# Substitutions in a minibinder against human cadherin-related family member 4

The binder covered a patch of strands and loops on a cadherin domain of human cadherin-related family member 4. This surface combines charged arginine and glutamate side chains with a valine–proline loop and a second loop bearing leucine and tryptophan.

Target sequence: LEQAQNITIPENLAPGSEVVQVQARGVDLRYEILSPVPSPLFSIGRADGVVRTTTPLELARTSGTAVSRLQVKAFEQGQLWASAKLNLTMNVQLVNLWPPRC

Starting binder, a helical protein of 84 residues: SLLNVIKRRIRKLGLNFSDEDMSDLEGAYRFMDAVAKRAKKKGLSKSKIRKISRIRFELLDEVDKKNPDEKRVERLMMEVLRIL

Predicted structure:
Amino acid sequence: LEQAQNITIPENLAPGSEVVQVQARGVDLRYEILSPVPSPLFSIGRADGVVRTTTPLELARTSGTAVSRLQVKAFEQGQLWASAKLNLTMNVQLVNLWPPRC
Amino acid sequence: SLLNVIKRRIRKLGLNFSDEDMSDLEGAYRFMDAVAKRAKKKGLSKSKIRKISRIRFELLDEVDKKNPDEKRVERLMMEVLRIL
């Protein structure tokens, strides 16, 4: 099962900020990032599926990236291969500091 | 430290990844993905697949802890490699 989601986030999110919580169908799932590996901008909570920033996003954009794609897979206990795949498109929006939004 | 242990085991599976900035957990993901690929190619029994899956969950949960036990991580990785 494959799902897709588009998320827009501001560039000024602090590291550790929640972006989205993914949910796949199943019991006692564990979530993992399929790509990119390494994932320099985002992490995912293994049990809760909460995607968070890991680093200031402005650094990624100095390399010219305004769109970041994250593929996540979910595993059920007792299975060695993923039962679901989720495709996230993270649109990182440039933010002028007027007005600030902390 | 822990990532270096994981990278060493990934290399024993024949994978070559040059990015140094992956987290410990990402390294463990890569290790277990390589294991799963090998298990599929070898056609391991369902019993072995279930055992490897149990170890996968234990390994990834341990690596994800605030203070993972590096000895336990290494033992789990060696156990998986013995099953392959």
């Amino acid at each position: 099962l494959e799902q897709a989601q588009n998320i827009t986030i501001p560039e000024n999110l602090a590291p550790g900020s929640e972006v989205v919580q993914v949910q796949a169908r199943g019991v006692d799932l564990r979530y993992e990032i399929l790509s990119p590996v390494p994932s320099p901008l985002f992490s995912i909570g293994r049990a809760d599926g909460v995607v968070r920033t890991t680093t200031p996003l402005e650094l990624a954009r100095t390399s010219g990236t305004a769109v970041s794609r994250l593929q996540v897979k979910a595993f059920e206990q007792g299975q060695l291969w993923a039962s679901a795949k989720l495709n996230l498109t993270m649109n990182v929006q440039l933010v002028n500091l007027w007005p600030p939004r902390c | 430290s822990l990532l270096n242990v994981i990278k060493r085991r990934i290399r024993k599976l024949g994978l070559n990844f040059s990015d140094e900035d992956m987290s410990d957990l990402e390294g463990a993901y890569r290790f277990m993905d390589a294991v799963a690929k090998r298990a599929k190619k070898k056609g391991l029994s369902k019993s072995k697949i279930r055992k490897i899956s149990r170890i996968r969950f234990e390994l990834l949960d341990e690596v994800d802890k605030k203070n993972p036990d590096e000895k336990r991580v290494e033992r789990l990785m060696m156990e998986v490699l013995r099953i392959l």

All structures and effects on binding described here were computed, and none has been tested by experiment. Each design was made from, and compared with, the best design so far.

## F57→L and L60→S

Together, F57→L and L60→S were predicted to be severely damaging. Binder F57 had rested against target R30, F75, E76 and Q77, and binder L60 against target R46. The smaller side chains may have removed needed packing, but the variant could not be placed reliably.

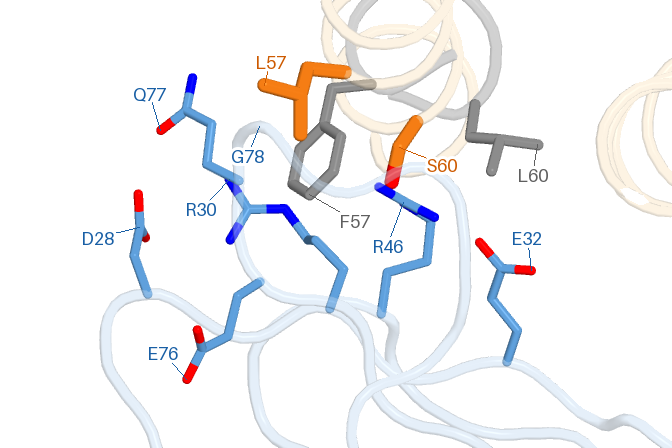
F57→L and L60→S on the earlier pose near target R30, E32 and R46, with old side chains gray, new ones orange and target residues blue. Dashes in these pictures mark polar contacts in a single prediction; the description keeps to bonds found in a majority of the models.

## R30→W and S53→W

The binder substitutions R30→W and S53→W were predicted to destabilize the complex greatly. Binder R30 had hydrogen-bonded to the backbone of target V37, and binder S53 to that of target G78 and Q79. No dependable binding mode emerged, perhaps because tryptophan was too bulky at one or both sites.

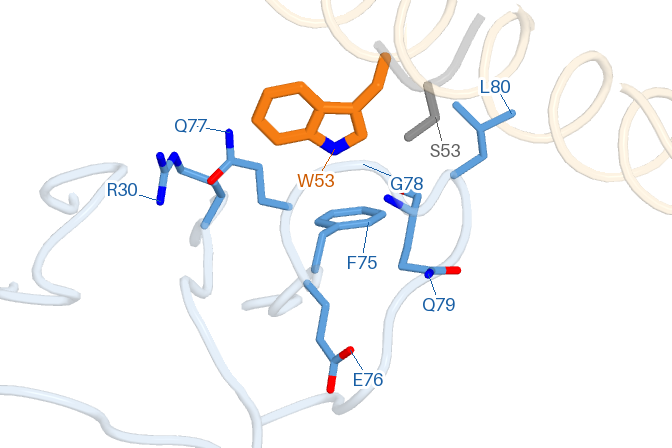
S53→W beside target G78, Q79 and L80.

## D61→Y

D61→Y was predicted to be neutral and was not kept. The aspartate had formed salt bridges with target R30 and R46, whereas tyrosine found no lasting partner. The binder shifted, bringing its L25 and Y29 against target V37, which may have compensated.

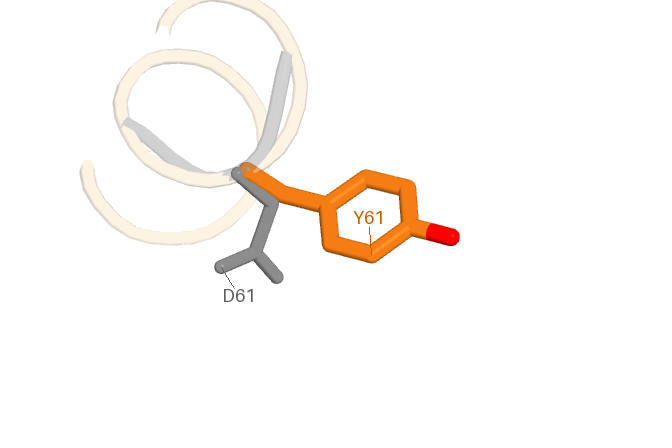
D61→Y, with the old binder overlaid on the new pose.

## I52→M

I52→M was expected to enhance affinity and was carried forward. Both side chains, on the binder's fourth helix, lay against target L80. Flexible, unbranched methionine may fit that leucine better, although the contact partner did not change.

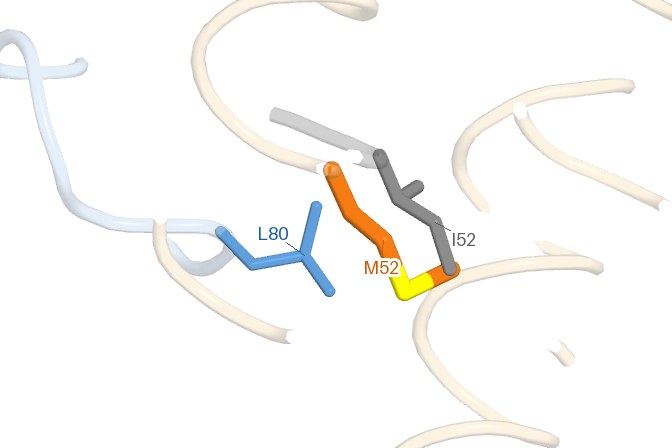
I52→M next to target L80.

## Y29→H

In the third helix, Y29→H was predicted to be deleterious. Histidine kept tyrosine's contact with target E32 and added target L34, but binder L60 and D64 both lost touch with target R46. Those losses may have outweighed the local gain.

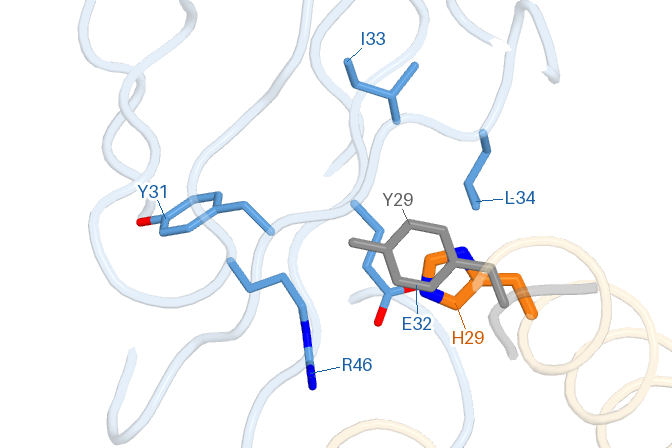
Y29→H with target E32, L34 and R46.

## E20→M and D64→W

The pair E20→M and D64→W was predicted to be tolerated but was not adopted. Position 20 made no steady contact in either form, and tryptophan gave up the aspartate's contact with target R46. Binder Y29 gained target L34 and V37, possibly offsetting this and further losses at both target arginines.

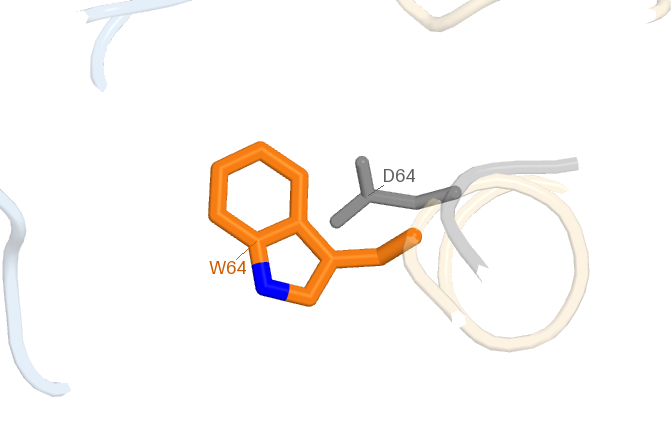
D64→W, with the old binder superimposed on the new pose.

## E26→L and K40→L

Combining E26→L with K40→L was expected to reduce affinity. Position 26 lost its contact with target P38, while position 40 stayed against target W81. Several fourth-helix contacts also changed, including a lost salt bridge from binder D61 to target R30, so the cause was unclear.

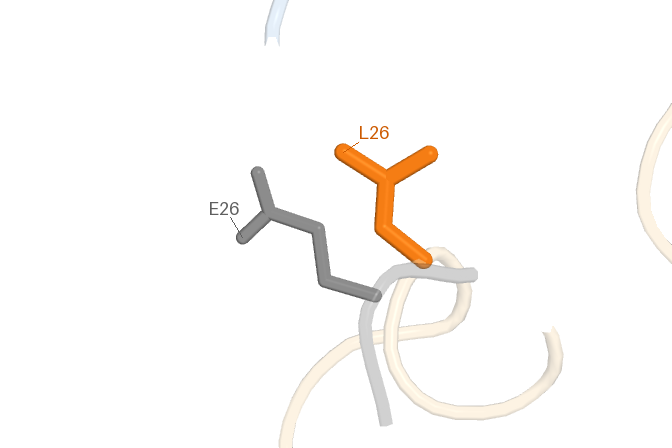
E26→L, with the old binder laid over the new pose.

## E20→K and L60→F

E20→K with L60→F was predicted to be highly deleterious, leaving no credible pose. Binder E20 had lacked a steady partner, whereas L60 had touched target R46. Crowding by the phenylalanine ring is plausible, though the charge reversal could also have contributed.

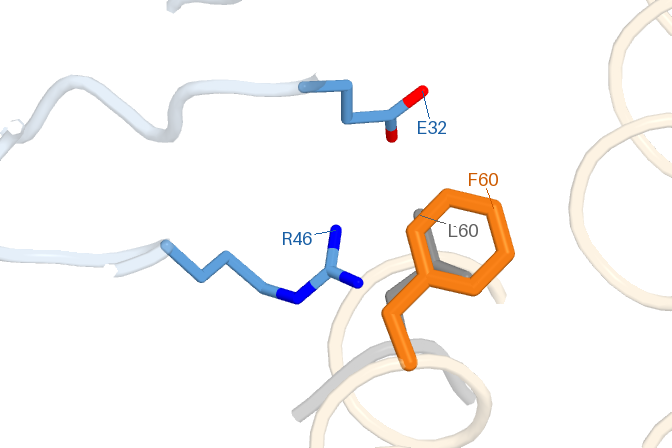
L60→F near target E32 and R46.

## R30→L

The binder substitution R30→L was predicted to be neutral and was set aside. In the best design so far, this arginine only grazed target V37, and leucine made no steady contact, suggesting there was little to lose here.

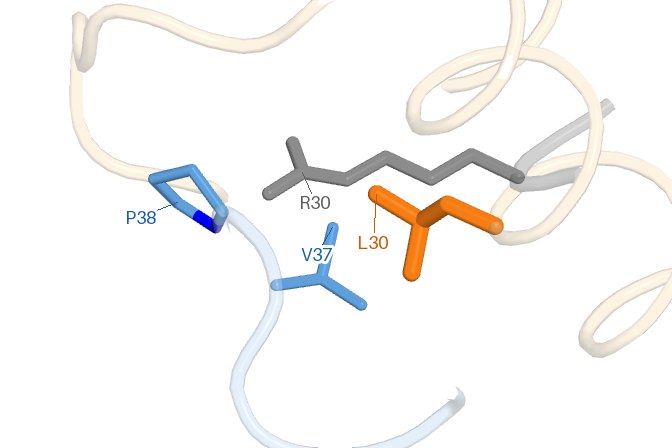
Binder R30→L beside target V37 and P38.

## K40→F and L60→D

K40→F and L60→D were predicted to destabilize the complex severely. The original side chains had contacted target W81 and R46, respectively, and the variant's placement was uncertain. Aspartate might be repelled by nearby target E32, but this design did not separate the two effects.

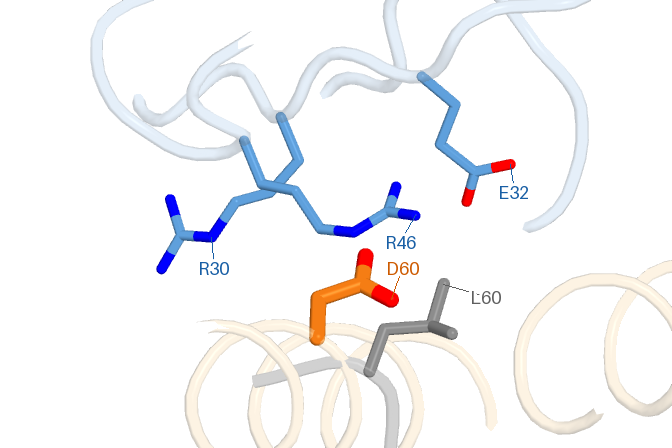
L60→D among target R30, E32 and R46.

## K40→L

On its own, K40→L was predicted to be damaging. Leucine still met target W81, but binder I49 lost its contact with that ring. Lysine's long, flexible chain and positive tip can suit an aromatic face, and a more hydrophobic residue need not fit better.

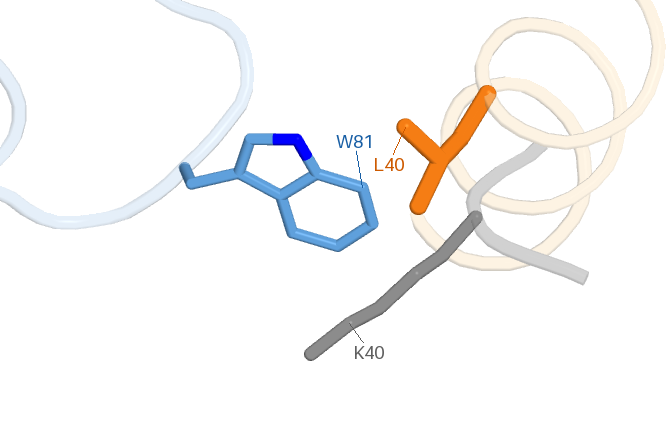
K40→L against target W81.

## Y29→H and F57→N

Y29→H together with F57→N was predicted to be advantageous, and both joined M52 in the best design so far. Position 29 exchanged target E32 for L34 and V37. Asparagine traded phenylalanine's broad packing for a hydrogen bond and contact with target R30, while binder D64 gained a salt bridge to target R46. Since histidine alone had been unfavorable, its effect may depend on the rest of the interface.

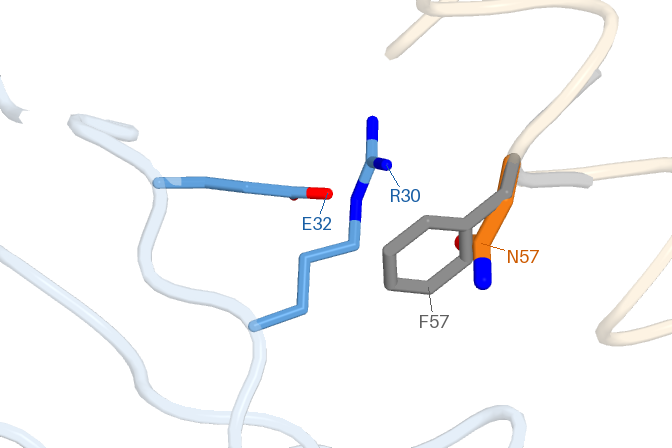
F57→N near target R30 and E32, with the old binder overlaid on the new pose.

## I49→Y and R56→M

I49→Y plus R56→M was expected to reduce affinity sharply. Binder I49 had nestled against target L80 and W81, while binder R56 had formed a salt bridge with target E32 and leaned on F75 and L80. Methionine cannot supply that charge and tyrosine might crowd the loop, but no reliable pose was available to check either idea.

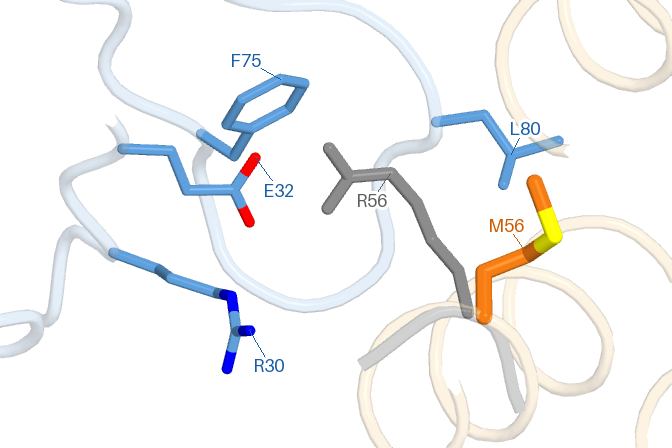
R56→M on the earlier pose, with target R30, E32, F75 and L80.

## E26→A

E26→A was predicted to be tolerated, though it was not retained. Alanine touched target V37 as glutamate had, suggesting that the carboxylate was dispensable. Binder D64 lost its salt bridge to target R46 without evident cost.

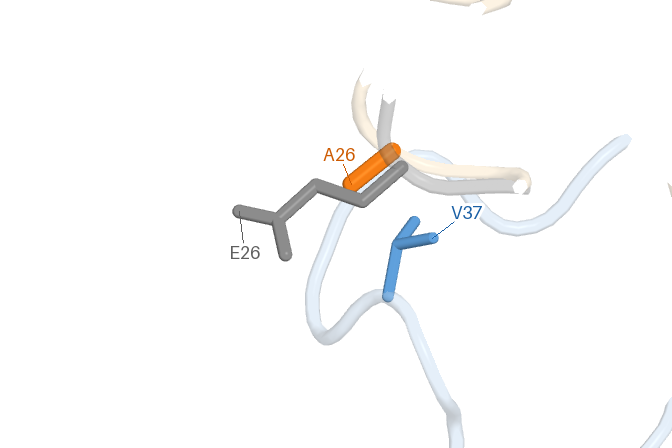
E26→A beside target V37.

## S23→Y and A36→K

S23→Y and A36→K were predicted to stabilize the complex, and both were carried forward. Alanine had touched only target L80, whereas lysine also hydrogen-bonded to that residue's backbone and reached target W81. Position 23 had no steady partner before or after, so lysine is the likelier contributor, although neither substitution was tried alone.

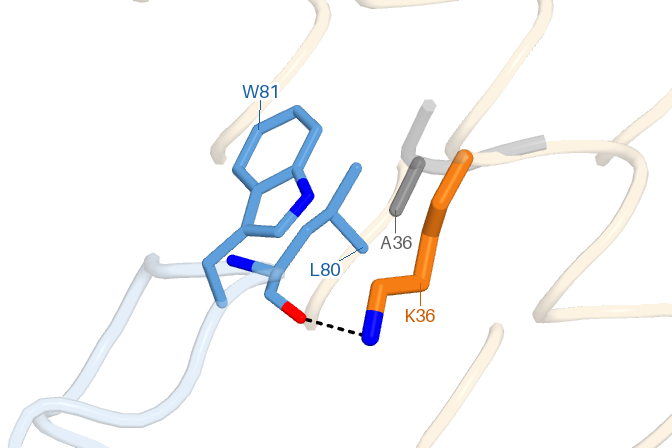
A36→K alongside target L80 and W81.

## E26→A and N57→F

The combination of E26→A and N57→F was predicted to be neutral and was not kept. Position 26 remained at the fringe, by target V37. Phenylalanine still touched target R30 and swapped the hydrogen bond for packing against target F75, apparently an even trade. This cautions against crediting asparagine alone for the earlier gain.

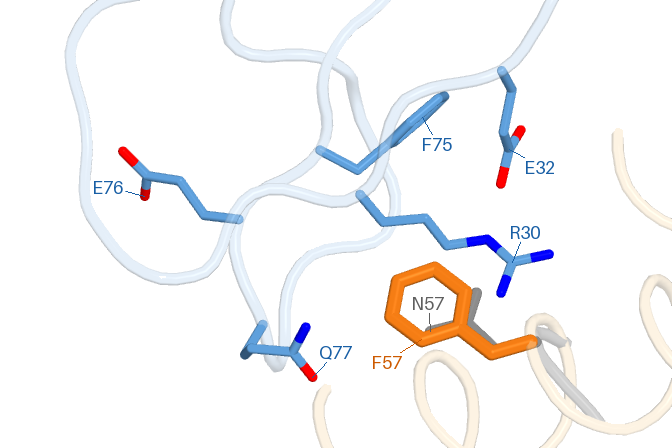
N57→F near target R30, E32 and F75.

## L60→E

L60→E was predicted to be strongly deleterious, with no trustworthy pose. Leucine had only brushed target R30, E32 and R46, so its contacts do not explain so large an effect. Glutamate may have been repelled by target E32 or been costly to bury.

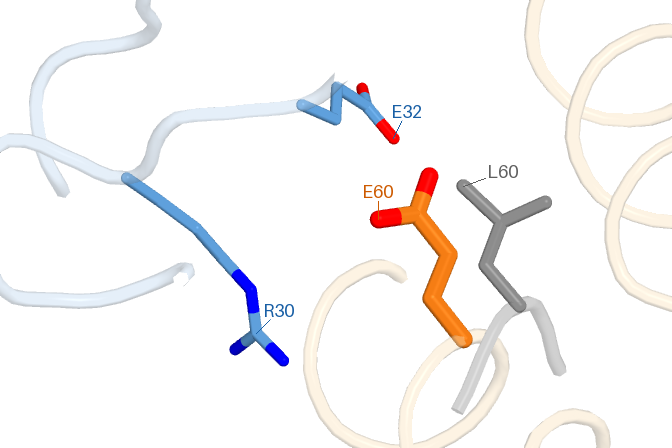
L60→E near target R30 and E32.

## I49→V and R56→M

I49→V with R56→M was predicted to be very damaging, and the binding mode was unresolved. Valine is a mild change beside target L80 and W81, so suspicion falls on removing the arginine that paired with target E32. R56→M was never isolated, however.

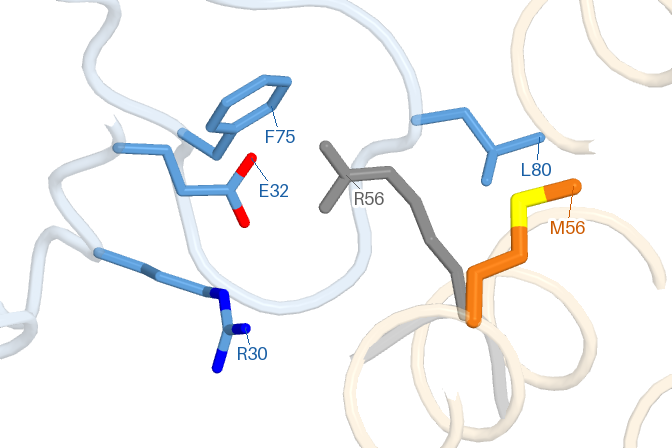
R56→M placed on the earlier pose, near target R30, E32, F75 and L80.

## The final design and what this target wants

The best design overall carried S23→Y, Y29→H, A36→K, I52→M and F57→N, a set predicted to be highly beneficial relative to the start.

Final sequence: SLLNVIKRRIRKLGLNFSDEDMYDLEGAHRFMDAVKKRAKKKGLSKSKIRKMSRIRNELLDEVDKKNPDEKRVERLMMEVLRIL

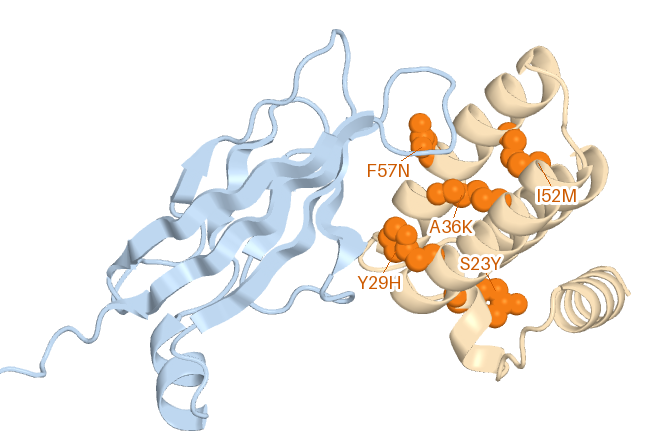
The final complex, with the target pale blue, the binder pale orange and side chains that differ from the start as orange spheres.

The predictions favor a binder that surrounds target L80 and W81 with hydrophobic I49 and M52 and long lysines at 36 and 40, while a small serine at 53 hydrogen-bonds to the loop's backbone. At the charged patch, they favor binder R56 opposite target E32, with either asparagine or phenylalanine at 57 against target R30. Binder D61 and D64 paired with the target's arginines but appeared replaceable. Binder L25 and H29 covered target V37, and binder positions 26 and 30 tolerated alanine and leucine, respectively.

The predictions argue against leucine at 40 and, less directly, against bulk at 53 or losing the charge at 56. They also favor keeping leucine at 60: despite its light contacts, every design that replaced it was expected to reduce affinity greatly.